# Substitutions in a minibinder for an HNH endonuclease motif protein

The target is an HNH endonuclease signature motif containing protein from Tateyamaria sp.

Target sequence: MVGKRAPTVERFWEKVEVTDSDSCWNWQASTNGAGYGMLWSPEYGRKILAHRFSFEVANGPLPPNSLVLHSCDNRACVNPNHLRIGTFKDNVADIGRVEARRCATT

Starting binder: MSARLSRRDRRALRRFLREIFRHARRTGSEIEIMMVSRRSGGRESVVFLAFVDGKVFALKLPAAAEREFRRLYREFLRELRRRRRQ

This is the structural model for those sequences.
């Protein structure tokens, strides 16, 4: 039995709590020390950020030096509708405006 | 019976498709569909995902919903194509 029957994208969705289009989708597997979801990738031979993977599934590959930022302040959320592309400069600015964008945590 | 959906679930599925197709009509965009099978607590479910113009639509239903989804999706698509020919 070969272990490639479940592509990374299918394994990703198996670890996500999806309820509807607008709620936070909480990562259900391991996180790093900062609370971000992590997903093992056989293709890269390492763990990758789950929310970045989710955003790339929805939007395609990202430019170099880009970050994926949460608009909902829930680090475990992987709902692409709660994610956006940014840079280090944008990340600092978002910290200053965080209270306006809180979403429900499940 | 193989396709046993509650009235609530069937209603949610129809609402889901209406929203997807409304967005596609407004934006003139294509619809991409992904279905992901899941197993939890001995029950199988399916997550329907639609990607339309940078917006993601999601709905989780019992696995039996996949047949009804495919049927309804084709009906909505035929209606969309009919309207565009006018």
């Amino acid at each position: 039995m070969v272990g490639k029957r479940a592509p990374t994208v299918e394994r990703f969705w198996e670890k996500v709590e999806v309820t509807d289009s607008d709620s936070c989708w909480n990562w259900q597997a391991s996180t790093n020390g900062a609370g971000y979801g992590m997903l093992w990738s056989p293709e890269y031979g390492r763990k990758i950020l789950a929310h970045r993977f989710s955003f790339e599934v929805a939007n395609g590959p990202l430019p170099p030096n880009s970050l994926v930022l949460h608009s909902c302040d829930n680090r475990a959320c992987v709902n692409p509708n709660h994610l956006r592309i940014g840079t280090f400069k944008d990340n600092v600015a978002d910290i200053g405006r965080v209270e306006a964008r809180r979403c429900a945590t499940t | 019976m193989s396709a046993r959906l509650s009235r609530r679930d069937r209603r949610a599925l129809r609402r889901f498709l209406r929203e997807i197709f409304r967005h596609a009509r407004r934006t003139g965009s294509e619809i991409e569909i992904m279905m992901v099978s899941r197993r939890s607590g001995g029950r199988e479910s399916v997550v329907f995902l639609a990607f339309v113009d940078g917006k993601v639509f999601a709905l989780k239903l019992p696995a039996a919903a996949e047949r009804e989804f495919r049927r309804l999706y084709r009906e909505f698509l035929r209606e969309l194509r009919r309207r565009r020919r006018q």

All structures and binding outcomes here are computed predictions, not measurements.

1. With R38->Q + L49->K in the binder, predicted binding comes out far weaker than for the starting design, our baseline. R38, on the binder's first strand, hydrogen bonds to the backbone of target E14 and V16, while L49, on the second, rests against target W13. Glutamine is shorter than arginine and uncharged, and lysine puts a charge where a greasy contact was. Either could hurt, and the variant has no reliable placement on the target.

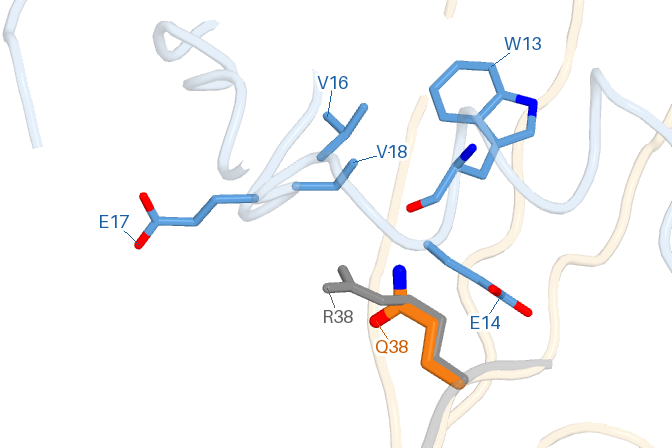
R38->Q, overlaid on the baseline pose near target W13, E14 and V16, with the old side chain gray, the new one orange and target residues blue. The close-ups each come from a single predicted structure, whose polar contacts are dashed; only those that persist from model to model count as bonds in the text.

2. Modeling suggests that, upon M34->D + A58->K, the binder loses much of its affinity. M34, on the first strand, covers target V9 and W13. Binder A58, on the third, sits against target W25 and hydrogen bonds through its backbone to target S21. Both substitutions bring charge to hydrophobic contacts, which may be why no convincing complex emerges.

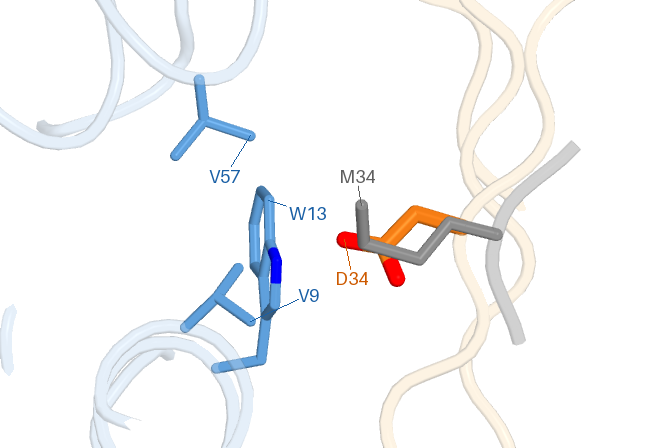
M34->D, overlaid on the baseline pose near target V9, W13 and V57.

3. The complex formed with V56->A + F57->P is predicted to be far looser than the baseline's, and its geometry is uncertain. Binder V56 contacts target W25 and P80 and makes a backbone hydrogen bond to target N81, while binder F57 only grazes target S21. Proline lacks a backbone NH and fits poorly in strands, so it may distort the third strand, though its effect is not isolated.

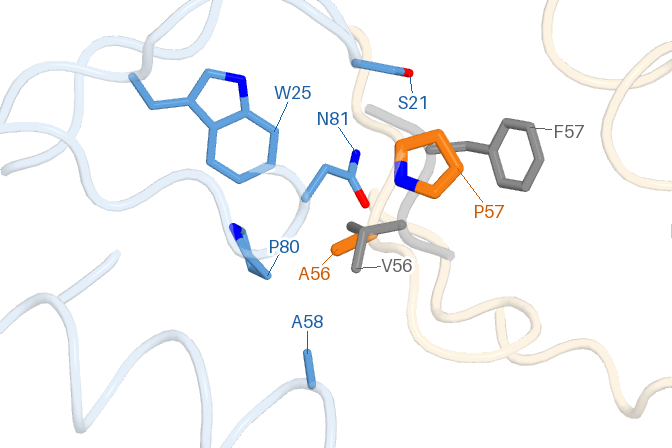
V56->A + F57->P, overlaid on the baseline pose near target S21, W25, P80 and N81.

4. Once V56->Y + K60->R is introduced, the predicted interaction weakens sharply, leaving no dependable pose. Binder K60 only skims target V18, and arginine keeps its charge. The likelier culprit is tyrosine, which may be too big for the space beside target W25 and P80.

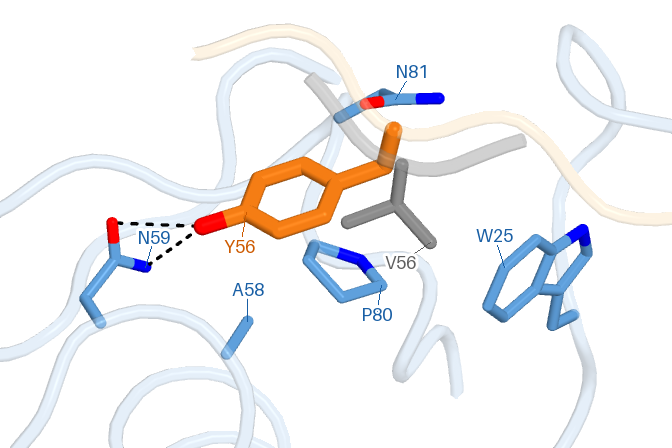
V56->Y beside target W25, P80 and N81.

5. Here S37->M + F51->Y is examined. Predicted binding is essentially unaffected, and the baseline stays. Binder S37 brushes target E14, whereas methionine makes no lasting contact. On the second strand, Y51 lies against target V57 and A58 just as F51 does, so the ring seems to do the work and the hydroxyl adds nothing evident.

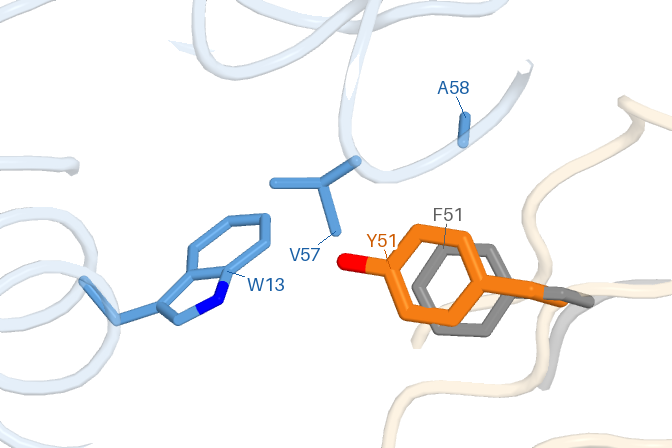
F51->Y beside target W13, V57 and A58.

6. The M34->F + F51->Y + A58->Y variant is expected to bind far more weakly than the baseline. It finds no trustworthy pose. Since Y51 is tolerated in variant 5, suspicion falls on the other two rings: one replaces a flexible methionine at target V9 and W13, and the other a tiny alanine beside target W25.

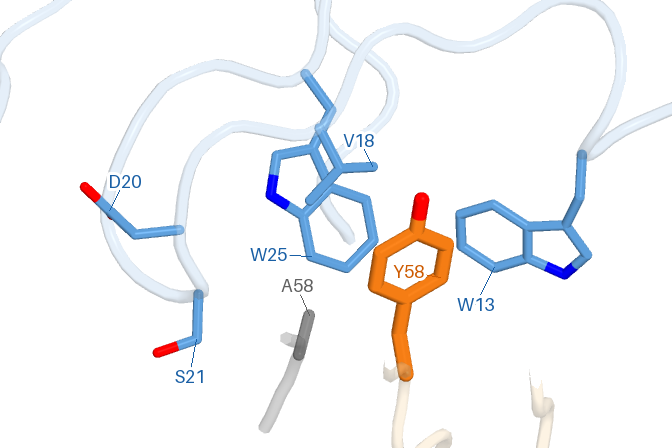
A58->Y beside target D20, S21 and W25.

7. With L49->F + F51->L, predicted binding comes out much weaker than the baseline's, with no settled arrangement. The swap keeps the second strand hydrophobic but moves its ring from target V57 and A58 toward target W13. Shape apparently matters here as well as greasiness.

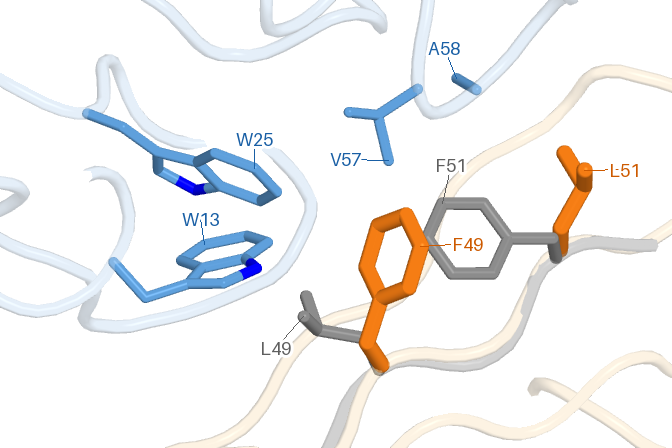
L49->F + F51->L beside target W13, W25, V57 and A58.

8. Modeling suggests that, upon M1->V + V47->Y, the binder gains affinity, and this becomes the baseline. Binder position 1 makes no sustained contact either way. On the second strand, Y47 keeps valine's contact with target V18 and adds a hydrogen bond to the backbone of target V16. That plausibly explains the gain, even though binder M34 loses touch with target V9.

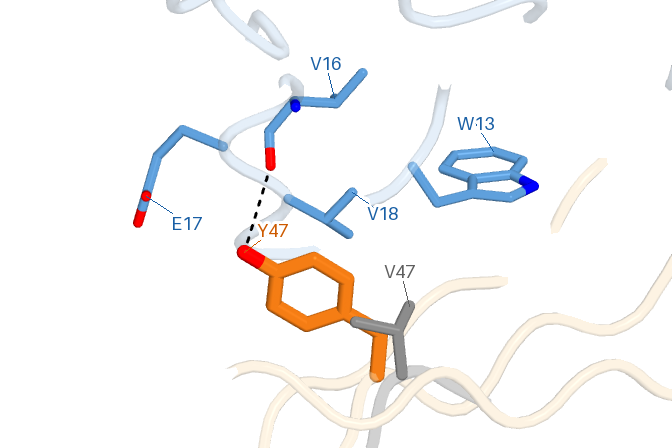
V47->Y beside target V16, E17 and V18.

9. The modeled complex with Y47->V + K60->S is looser than the baseline's. Valine still meets target V18 but cannot hydrogen bond to target V16, and serine gives up K60's faint contacts with target E17, V18 and T19. This fits a useful role for Y47 in this baseline, although both losses may count.

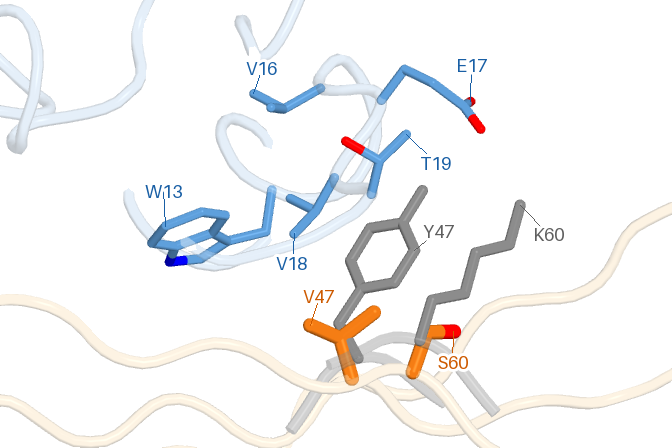
Y47->V + K60->S beside target V16, E17, V18 and T19.

10. Once V36->L + L49->V + K55->T is introduced, the modeled interaction weakens greatly and the binder's position becomes uncertain. In the baseline, V36 on the first strand and L49 both press against target W13, with L49 also reaching target W25. Binder K55 only grazes target N81. Enlarging one of the tryptophan's partners while shrinking the other probably spoils the fit.

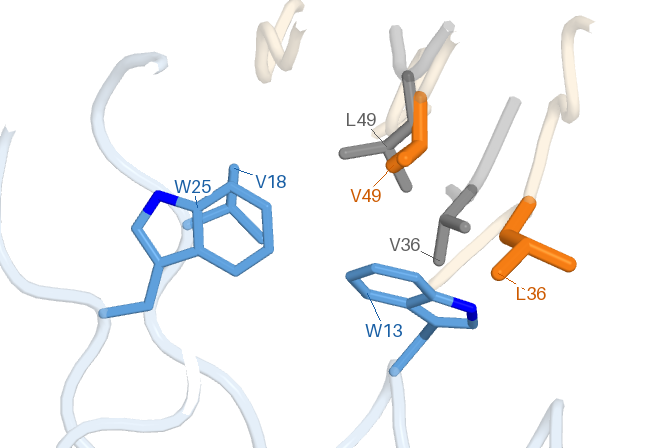
L49->V + V36->L beside target W13, V18 and W25.

11. Here R38->Q + K55->N is examined. Predicted binding is greatly diminished, and no reliable pose is found. Binder R38 hydrogen bonds to the backbone of target V16, whereas K55 is marginal. Glutamine at 38 has now appeared in two variants predicted to be much weaker, which suggests that the position needs reach, positive charge or both.

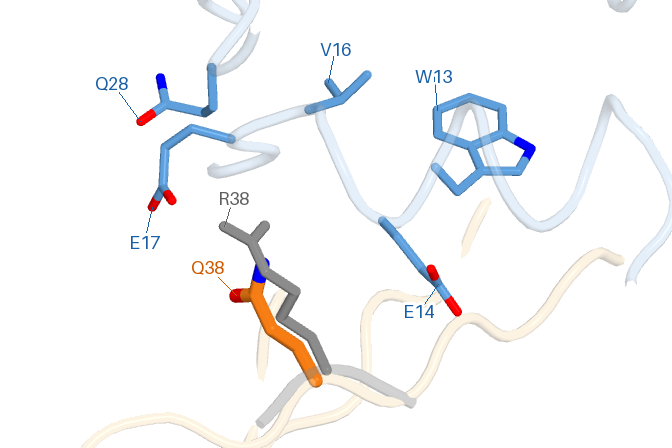
R38->Q, overlaid on the baseline pose near target W13, E14 and V16.

12. The Y47->G + L59->Q variant is expected to bind much more weakly than the baseline. Glycine loses the contacts with target V16 and V18, and Q59 brushes target W13 and V18 where leucine brushed T19. The binder shifts: it gains contacts, including a salt bridge from its K55 to target D22, but loses those of M34 with target W13, R38 with target V16 and L49 with target W25. Glycine's flexibility may loosen the second strand.

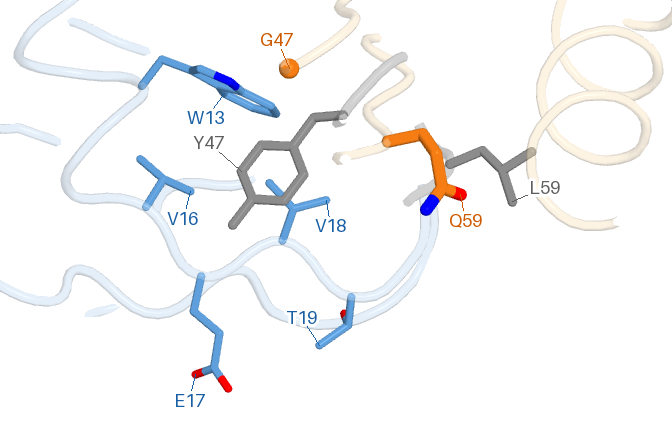
Y47->G + L59->Q beside target W13, V16, V18 and T19.

13. With Y47->A + V56->A, predicted binding comes out stronger, giving a new baseline. Binder A47 keeps the contact with target V18 without tyrosine's hydrogen bond, so that bond is dispensable. Binder A56 holds on to target P80 and N81 and now also meets W25. Elsewhere, binder R38 gains a hydrogen bond to the backbone of target W13, L49 reaches target V18, and F51 reaches target W13. Smaller side chains may let the sheet sit closer. The result also points to proline as the trouble in variant 3.

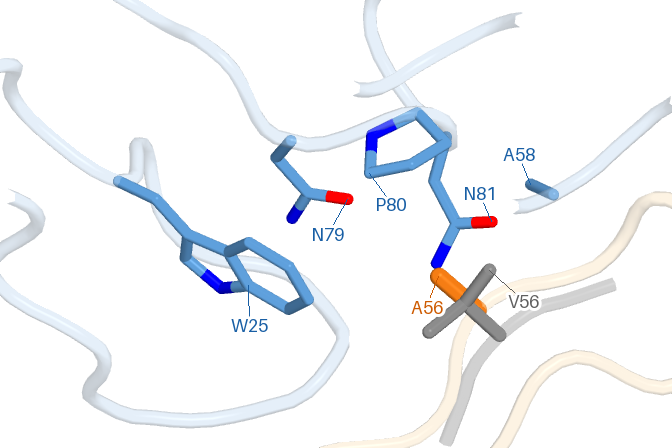
V56->A beside target W25, P80 and N81.

14. Modeling suggests that, upon F51->Y + A56->Y, the binder loses much of its affinity and any well-defined pose. Tyrosine at 56 again seems too large for the space by target W25 and P80. Y51 was tolerated earlier, but F51 is now surrounded by target W13, W25, V57, A58 and P80, so a hydroxyl may also be harder to fit.

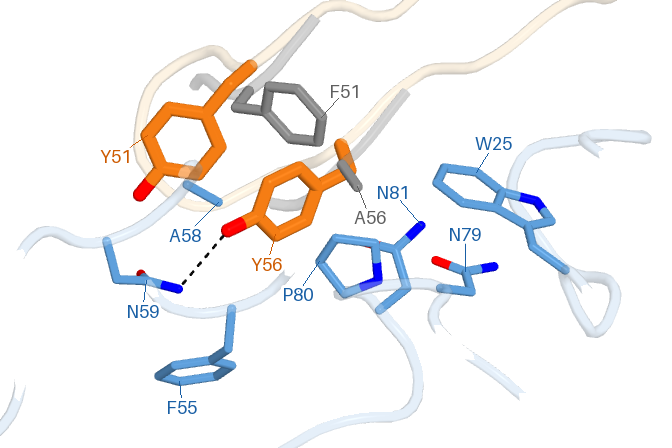
A56->Y + F51->Y beside target W25, A58, P80 and N81.

15. The complex formed with R38->M + L49->T + A58->L is predicted to be far looser than the baseline's, with no credible pose. Methionine cannot make R38's hydrogen bonds to the backbone of target W13, E14 and V16. Threonine offers less hydrophobic surface to target W13, V18 and W25. Leucine may crowd the spot where binder A58 nestles against target D20 and W25 and pairs backbones with S21. Any of these could be responsible.

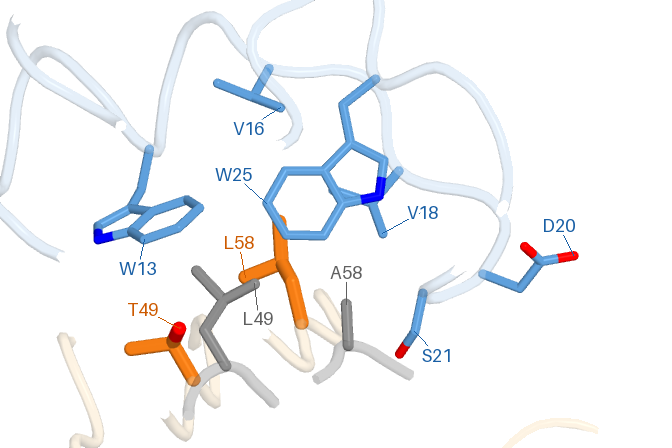
A58->L + L49->T beside target W13, V18, D20, S21 and W25.

16. Once R38->K + K60->L is introduced, the predicted interaction strengthens, and both substitutions join the baseline. Binder K38 keeps the hydrogen bonds to target W13, E14 and V16, consistent with a long cation suiting these backbone carbonyls. Binder L60 only skims target V18 and T19, and the backbone hydrogen bond to T19 disappears. Binder A47, L49 and F51 also lose touch with target V18, W25 and P80, respectively. The contacts do not explain the gain.

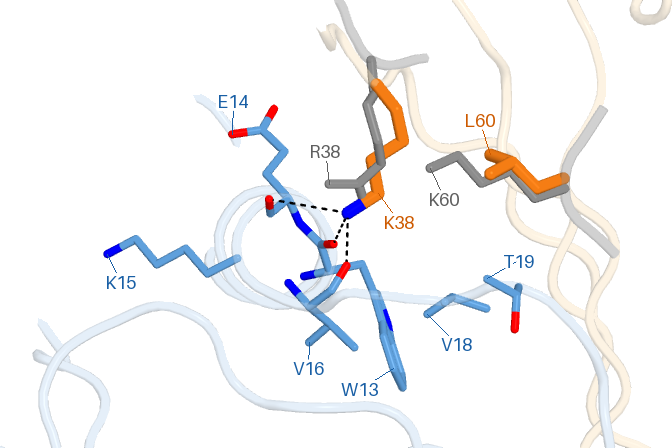
R38->K + K60->L beside target W13, E14, V16, V18 and T19.

17. Here V36->Q + K38->R + L49->S is examined. Predicted binding is severely diminished, and the placement becomes unreliable. Arginine served well at 38 before, so the polar substitutions are the likelier cause. Binder V36 lies against target W13 and E14, and L49 against W13, so changing both strips hydrophobic cover from that tryptophan.

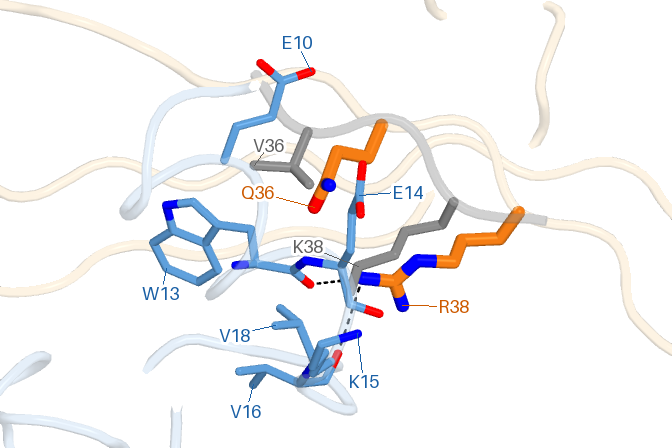
K38->R + V36->Q beside target W13, E14 and V16.

18. The H23->Y + E44->P + F76->R variant is predicted to bind more strongly than the baseline, and it is carried forward. Binder positions 23 and 76 lie in the first and second helices, and 44 in the second strand. None holds a contact with the target before or after. An effect on the binder's own fold is possible, but the interface offers no explanation.

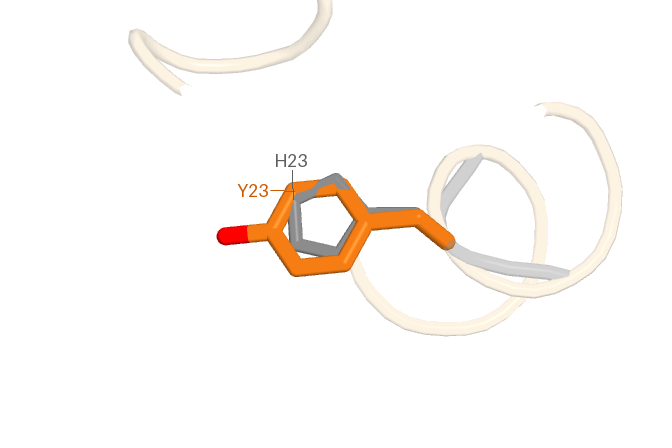
H23->Y, with no target residue close enough to be drawn.

Variant 18 is the best design overall, with a confidently modeled interface and predicted binding far stronger than at the start. It carries M1->V + H23->Y + R38->K + E44->P + V47->A + V56->A + K60->L + F76->R.

Final binder: VSARLSRRDRRALRRFLREIFRYARRTGSEIEIMMVSKRSGGRPSVAFLAFVDGKAFALLLPAAAEREFRRLYRERLRELRRRRRQ

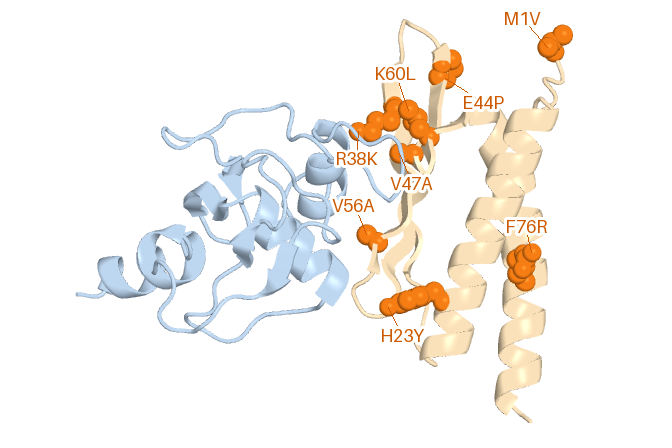
The final complex, with the target pale blue, the binder pale orange and side chains that differ from the start as orange spheres.

For this target, the predictions favor a sheet with a closely fitted hydrophobic face. Binder M34, V36 and L49 cover target W13, and an aromatic ring at 51, phenylalanine in the best design, spans target W13, V57 and A58. Position 38 favors lysine or arginine, which hydrogen bond to the backbone of target W13, E14 and V16. Small residues suit 56 and 58, where alanines sit against target W25 while their backbones bond to target N81 and S21. Position 47 is more permissive, with alanine and tyrosine each appearing in a predicted gain.

The predictions disfavor polar or resized side chains at 34, 36 and 49, neutral replacements at 38, bulk at 56 or 58, glycine at 47 and proline at 57. Because every variant combines substitutions, these preferences are inferred from patterns rather than from isolated changes.